# Designing a minibinder for FliT

The target is the protein FliT from Neptunomonas.

Target sequence: MLAIIKQVFDITQEINQLCLNNEWQKIEQLQANRAQLIQQAEQLSIPDNESSSLEIDRLIREIQKTDALMMPKITQQIQALANERKKATQGAKMTKAYQST

Starting binder sequence: MREEKFKKIKKRLRKLIGSFSEEEVEDLRLLLIAIASRFYVFRRRARDSPDPKLIKEVKEFIKYVRRKIERFSEEIREVFIEALEVLIEFL

Predicted complex (target, then binder):
């Protein structure tokens, strides 16, 4: 369990750095990778070890703190990219209509 | 026994979140792992000696969980209330 939560934490830090650098392309894949690891961690038994349990709790609090700061920015950027895709699709449809005439 | 109760709670959560967004699923799964992790910490401290500091930490953690689940359905909140009750039984 602890090793998986450490990987989730590392990916969370990487997403945060990409967010701060305005690098959005890798974020979707990293989010998918993190989601799979969280699902795997949820299916595991909690370690019968106090030090591991304390470290897991600390890492989860840090992950959730980082998410609260970065996720609004990521959501806003995903929405902006979706709007740009709509504009590009509308432009392509108009181009095809002119060509067929 | 308590592990069995937590396994049943995990199964119920998995069934309920099948229709949720990926972000909501992640938040809820992390929160359940956090509750389970606190279970071991509080249980071991309670065995050694229950004290006012432990009681304060339990109350603060319950407040944290309640705040995180406020935005979710009654069914989801009931899952997490049940998980907290399992945690509290060992205090």
């Amino acid at each position: 369990m602890l090793a998986i939560i450490k990987q989730v934490f590392d990916i969370t830090q990487e997403i945060n750095q990409l967010c701060l650098n305005n690098e959005w392309q890798k974020i979707e894949q990293l989010q998918a990778n993190r989601a799979q690891l969280i699902q795997q961690a949820e299916q595991l038994s909690i370690p019968d070890n106090e030090s591991s349990s304390l470290e897991i709790d600390r890492l989860i609090r840090e992950i959730q703190k980082t998410d609260a700061l970065m996720m609004p920015k990521i959501t806003q950027q995903i929405q902006a990219l979706a709007n740009e895709r709509k504009k590009a699709t509308q432009g392509a449809k108009m181009t095809k209509a002119y060509q067929s005439t | 026994m308590r592990e069995e109760k937590f396994k049943k709670i995990k199964k119920r959560l998995r069934k309920l979140i099948g229709s949720f967004s990926e972000e909501e699923v992640e938040d809820l799964r992390l929160l359940l792992i956090a509750i389970a992790s606190r279970f071991y910490v509080f249980r071991r401290r309670a065995r050694d000696s229950p004290d006012p500091k432990l009681i304060k930490e339990v109350k603060e953690f319950i407040k944290y969980v309640r705040r995180k689940i406020e935005r979710f359905s009654e069914e989801i909140r009931e899952v997490f209330i049940e998980a907290l009750e399992v945690l509290i039984e060992f205090l």

Every structure and binding effect described here is computed, not measured.

## The binder's first and second helices

What does p.Glu26Gln do in helix 2? Computed binding stays about the same, and the starting design remains the current lead. Binder Glu26 forms a salt bridge with target Arg34 and touches Ala35 and Ile38. Neutral glutamine keeps only the Ile38 contact, so the bridge seems dispensable.

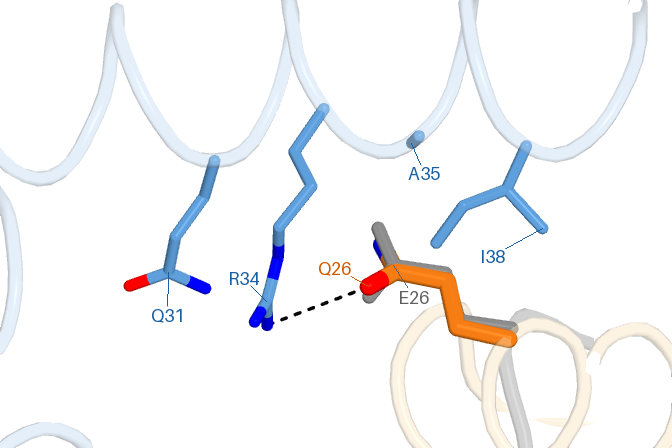
The edit p.Glu26Gln near target Arg34, Ala35 and Ile38, with the old side chain gray, the new one orange and target residues blue. Only one of the repeated predictions is pictured each time, with dashes for its possible hydrogen bonds; the text counts only contacts that most of the models share.

How do p.Leu30Tyr and p.Arg44Glu in helix 2 fare with p.Lys68Asp in helix 3? Their predicted effect is negative, and they are dropped. In the current lead, Leu30 rests on target Ile38 and Ile60, Arg44 meets target Glu50, and Lys68 grazes target Gln64. No reliable binding arrangement emerges. Tyrosine may crowd the isoleucines, or the new glutamate may repel Glu50.

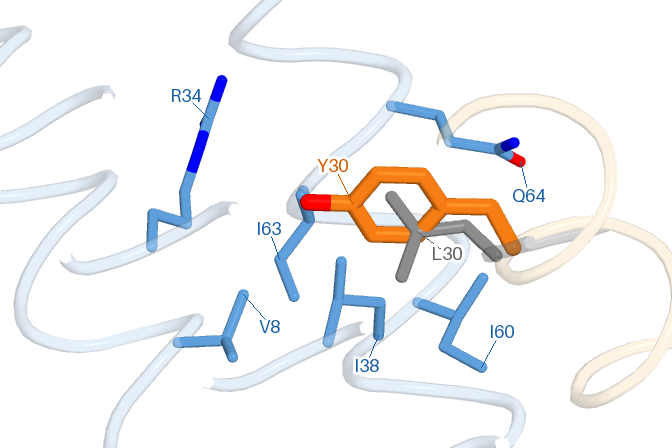
The edit p.Leu30Tyr beside target Ile38 and Ile60.

What happens with p.Lys10Val in helix 1? Computed binding goes up, making this the current lead. Binder Lys10 hydrogen-bonds to the backbone of target Glu42 and Leu44, whereas valine makes no lasting contact. Binder Arg14 and Arg44 gain hydrogen bonds to the backbone of target Glu42 and Asp48, respectively, so the benefit may come from a small resettling of the binder.

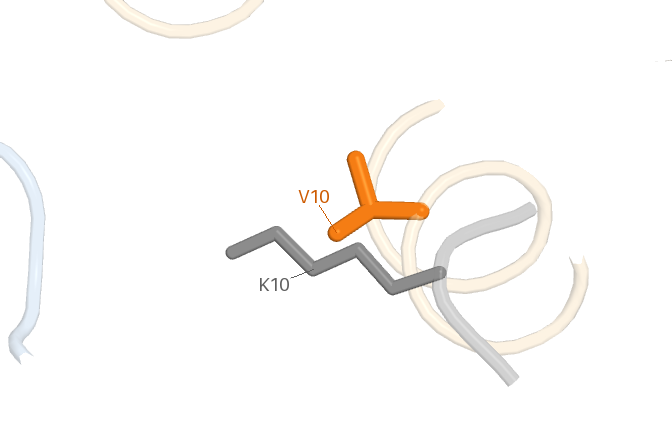
The edit p.Lys10Val, with no target residue near enough to draw.

What follows from p.Ile33Ala, p.Tyr40Leu and p.Arg44Lys, all in helix 2? They are predicted to destabilize the complex greatly and are discarded. Binder Ile33 lies against target Ala41, Glu42 and Ile60, Tyr40 against target Ile46, and Arg44 bonds to the target's Asp48 backbone. The candidate's placement is uncertain. Alanine may leave a hollow mid-interface, though the other edits could contribute.

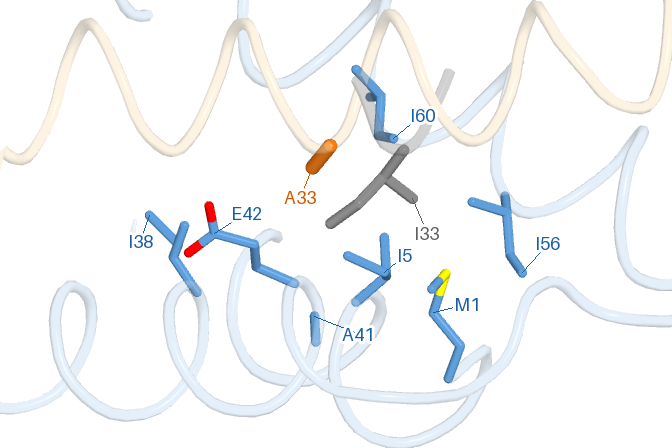
The edit p.Ile33Ala among target Ala41, Glu42 and Ile60.

## Along helix 2 and across to its neighbours

How does helix 2 respond to p.Ser37Val, p.Arg38Met and p.Tyr40His? The predicted effect is positive, and all three are carried forward. Where serine touches only target Ser53, valine also reaches Ile46 and Ile56. Methionine gives up arginine's salt bridge with target Asp57, but lies against Leu54 and Asp57 and removes a positive charge near target Arg61. Histidine keeps tyrosine's contact with target Ile46. Better nonpolar packing is a plausible explanation, though no edit is isolated.

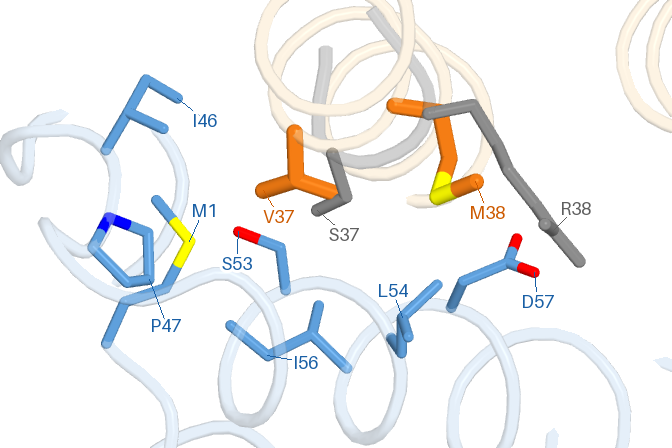
The edits p.Ser37Val and p.Arg38Met near target Ile46, Ser53, Leu54, Ile56 and Asp57.

What of p.Arg14Leu, p.Glu26Gly and p.Tyr64Lys, one in each helix? Computed binding goes down, so the current lead stands. Leucine loses arginine's salt bridge and backbone hydrogen bond with target Glu42. Glycine barely reaches target Ile38. Binder Tyr64 leans on target Arg61 and hydrogen-bonds to Gln64, whereas lysine brings a like charge close to Arg61. Any of these could cost stability.

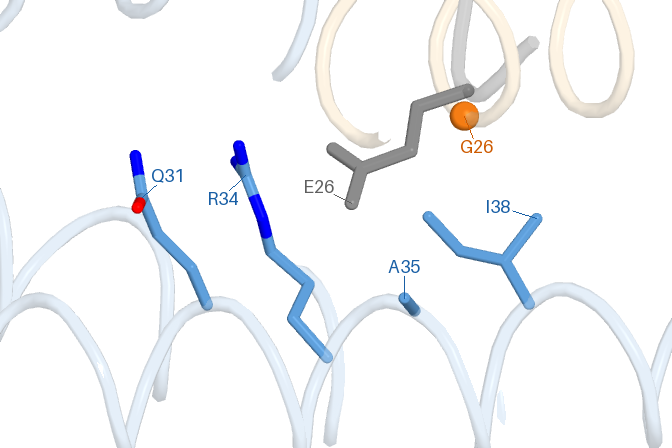
The edit p.Glu26Gly near target Arg34, Ala35 and Ile38.

What do p.Leu30Glu and p.Leu31Ser in helix 2 do alongside p.Tyr64Ala? A large destabilization is predicted, and none is kept. Binder Leu30 covers target Ile38 and Ile60, and both leucines and Tyr64 touch target Gln64. The candidate finds no dependable position, perhaps because a charge lands on a hydrophobic patch while neighbouring side chains shrink.

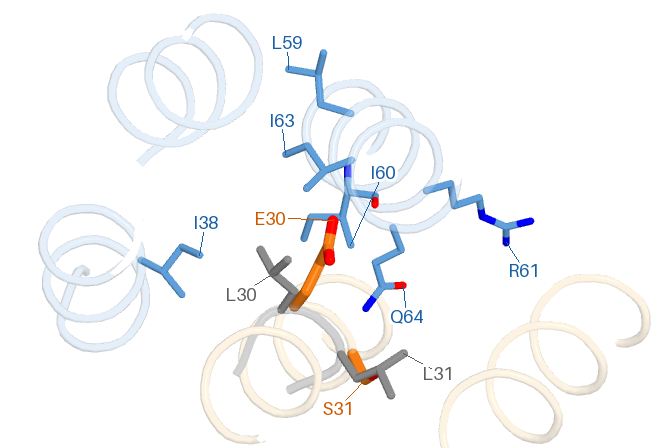
The edits p.Leu30Glu and p.Leu31Ser near target Ile38, Ile60 and Gln64.

## The surface facing target Gln64 and the Asp48 loop

How do p.Glu26Asp, p.Ala36Ser and p.Val41Leu in helix 2 compare? They are predicted to stabilize the complex and become part of the current lead. The shorter aspartate loses the bridge to target Arg34 but still touches Ala35 and Ile38. Serine, like alanine, only brushes target Ile46. Leucine extends valine's contact with target Glu50 to Ser53 and Leu54, while binder Asp27 gains a hydrogen bond to target Gln64. Either gain may help.

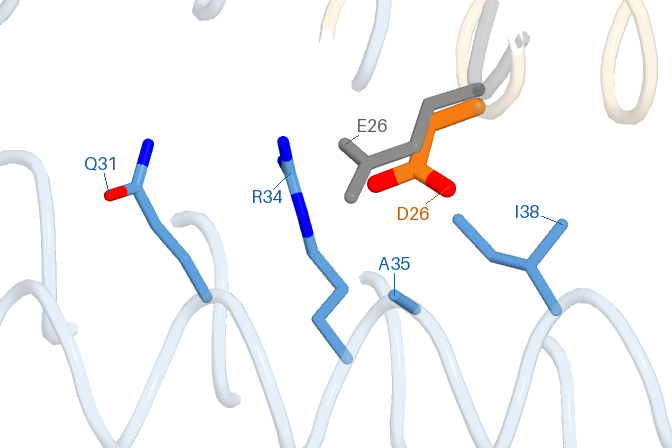
The edit p.Glu26Asp beside target Arg34, Ala35 and Ile38.

What does p.Asp27Ala do alone in helix 2? Computed binding goes down sharply, and the candidate is set aside. Binder Asp27 hydrogen-bonds to target Gln64 through both side chain and backbone. Alanine cannot make the side-chain bond, and the modelled complex becomes uncertain.

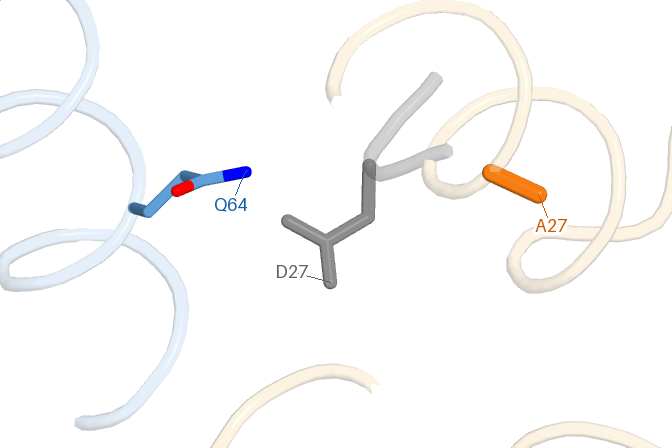
The edit p.Asp27Ala opposite target Gln64.

And if p.Asp27Ala comes with p.Val25Arg in helix 2 and p.Ile55Val in helix 3? Now the predicted effect is positive, giving a new current lead. Binder Ala27 keeps the backbone hydrogen bond to target Gln64, so the aspartate side chain is not essential. Binder positions 25 and 55 have no persistent target contact before or after, and the contacts do not explain the reversal.

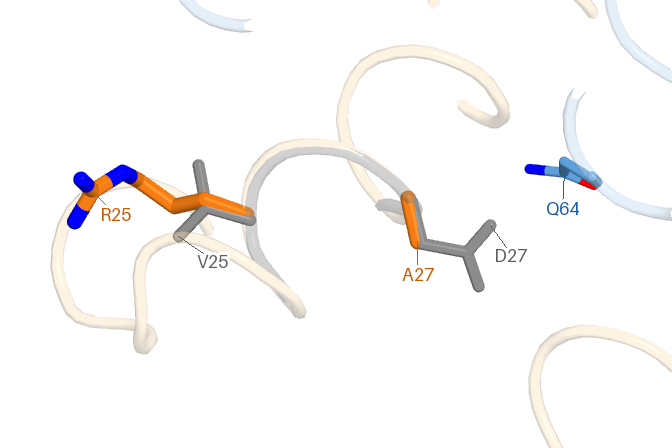
The edits p.Asp27Ala and p.Val25Arg, with target Gln64.

What is the effect of p.Leu31Arg in helix 2? It is predicted to destabilize the complex and is not adopted. Leucine skims target Gln64, and arginine only skims Ile60 and Gln64. Elsewhere, binder Tyr64 loses target Arg61 and binder Arg29 loses target Gln39. Binder Lys53 gains a salt bridge to target Asp57, but binder Glu57 also approaches that acid. The cost may lie in this rearrangement.

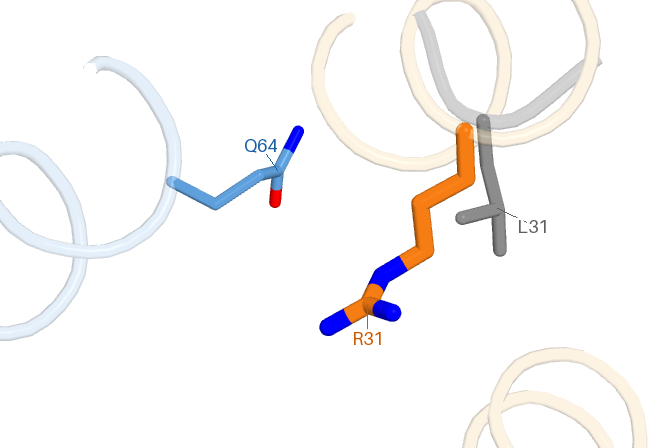
The edit p.Leu31Arg near target Gln64.

What about p.Asp26Leu, p.Leu30Asp and p.Arg44Met along helix 2? The predicted effect is strongly negative, so the current lead stays. Binder Asp26 touches target Ala35 and Ile38, Leu30 touches target Ile38 and Ile60, and Arg44 now forms a salt bridge with target Asp48. No trustworthy complex results. Aspartate probably suits the isoleucines poorly, and methionine cannot pair with an acid.

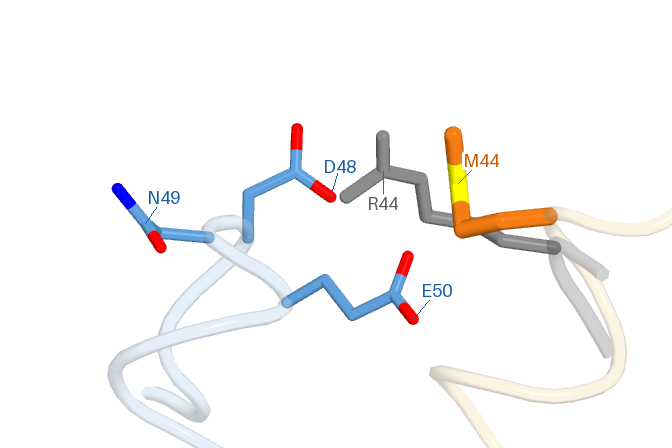
The edit p.Arg44Met near target Asp48, Asn49 and Glu50.

## The surface facing target Ile38, Gln39 and Glu42

How do p.Glu22Gln, p.Arg29Ser and p.Arg45Gln fare in helix 2? Computed binding goes down steeply, and they are left behind. Binder Glu22 hardly touches the target, but Arg29 lies along target Ile38 and Gln39 and pairs with Glu42, while Arg45 pairs with target Glu50. The candidate cannot be placed with confidence, possibly because neutral residues cannot sustain those salt bridges.

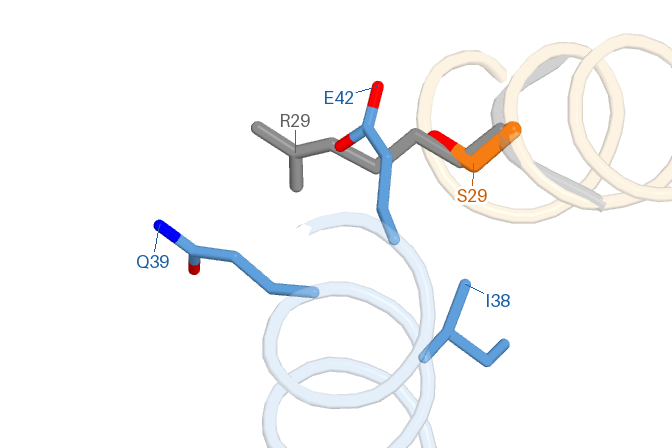
The edit p.Arg29Ser facing target Ile38, Gln39 and Glu42.

What if p.Arg29Ser is instead joined by p.Asp26Tyr and p.Arg45Ile? The edits are predicted to destabilize the complex severely and are not retained. The binder docks differently: position 26 leaves target Ala35 and Ile38 for Trp24, Gln25 and Glu28. Serine and isoleucine merely graze target Gln31 and Asp57, respectively. Tyrosine's new contacts apparently cannot make up for the lost arginine pairings.

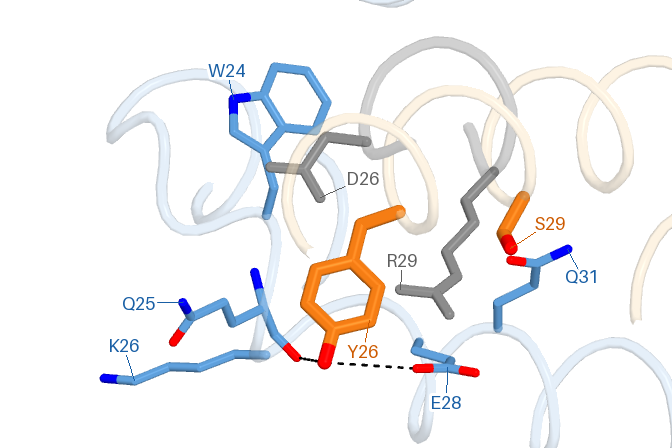
The edits p.Asp26Tyr and p.Arg29Ser near target Trp24, Gln25, Glu28 and Gln31.

What comes of p.Asp26Arg, p.Arg29His and p.Val37Ile in helix 2? Their predicted effect is heavily negative, leaving the current lead unchanged. Binder Val37 nestles among target Ile46, Ser53 and Ile56, and no clear arrangement replaces that fit. Isoleucine may be too large, histidine may not reach target Glu42, or the new arginine may be repelled by target Arg34.

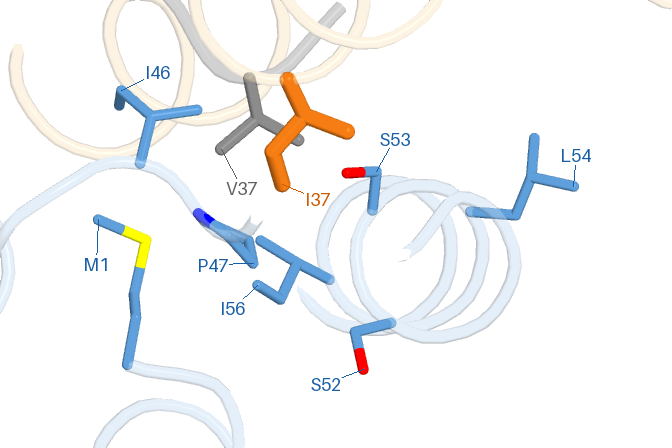
The edit p.Val37Ile among target Ile46, Ser53 and Ile56.

How do p.Lys5Arg, p.Arg29Leu and p.Tyr64Arg, spread over the three helices, perform? Computed binding goes down by a wide margin, and they are dropped. Binder Lys5 has no regular target contact. Leucine cannot reproduce Arg29's bridge to target Glu42, and arginine replaces a ring lying on target Arg61 with a like charge. These are only possible causes, since the docking is uncertain.

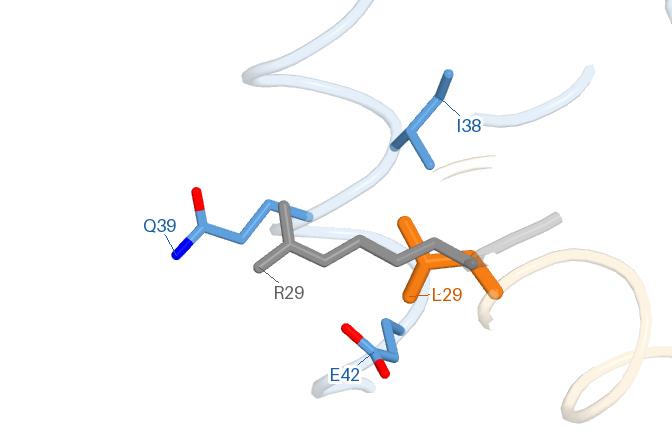
The edit p.Arg29Leu near target Ile38, Gln39 and Glu42.

## The whole interface

The best design overall is the candidate that adds p.Val25Arg, p.Asp27Ala and p.Ile55Val. It also carries p.Lys10Val, p.Glu26Asp, p.Ala36Ser, p.Ser37Val, p.Arg38Met, p.Tyr40His and p.Val41Leu. Its interface is confidently modelled, and its predicted binding is far better than the starting design's.

Final binder sequence: MREEKFKKIVKRLRKLIGSFSEEERDALRLLLIAISVMFHLFRRRARDSPDPKLVKEVKEFIKYVRRKIERFSEEIREVFIEALEVLIEFL

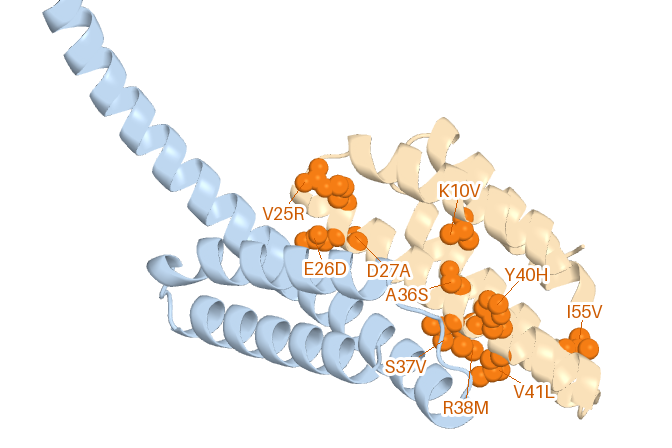
The final complex, with the target pale blue, the binder pale orange and side chains that differ from the start as orange spheres.

## What FliT wants from a binder

The predictions favor a nonpolar stripe along binder helix 2. Leu30, Ile33 and Ala34 cover the patch around target Ile38 and Ile60, Val37 fits against target Ile46 and Ile56, and Leu41 reaches target Leu54. Met38 and His40 flank this stripe.

They also favor binder arginines facing the target's acids: positions 14 and 29 for Glu42, 44 for Asp48 and 45 for Glu50. In helix 3, tyrosine at 64 suits target Arg61. The bridge to target Arg34 appears optional, and binder position 10 does better with valine than lysine.

They argue against acids or tyrosine at binder position 30, shrinking Ile33, replacing those interface arginines, and positive charge at 31 or 64. Most of these warnings rest on grouped edits, so individual blame is uncertain. As p.Asp27Ala shows, an edit's predicted effect can depend on the edits that accompany it.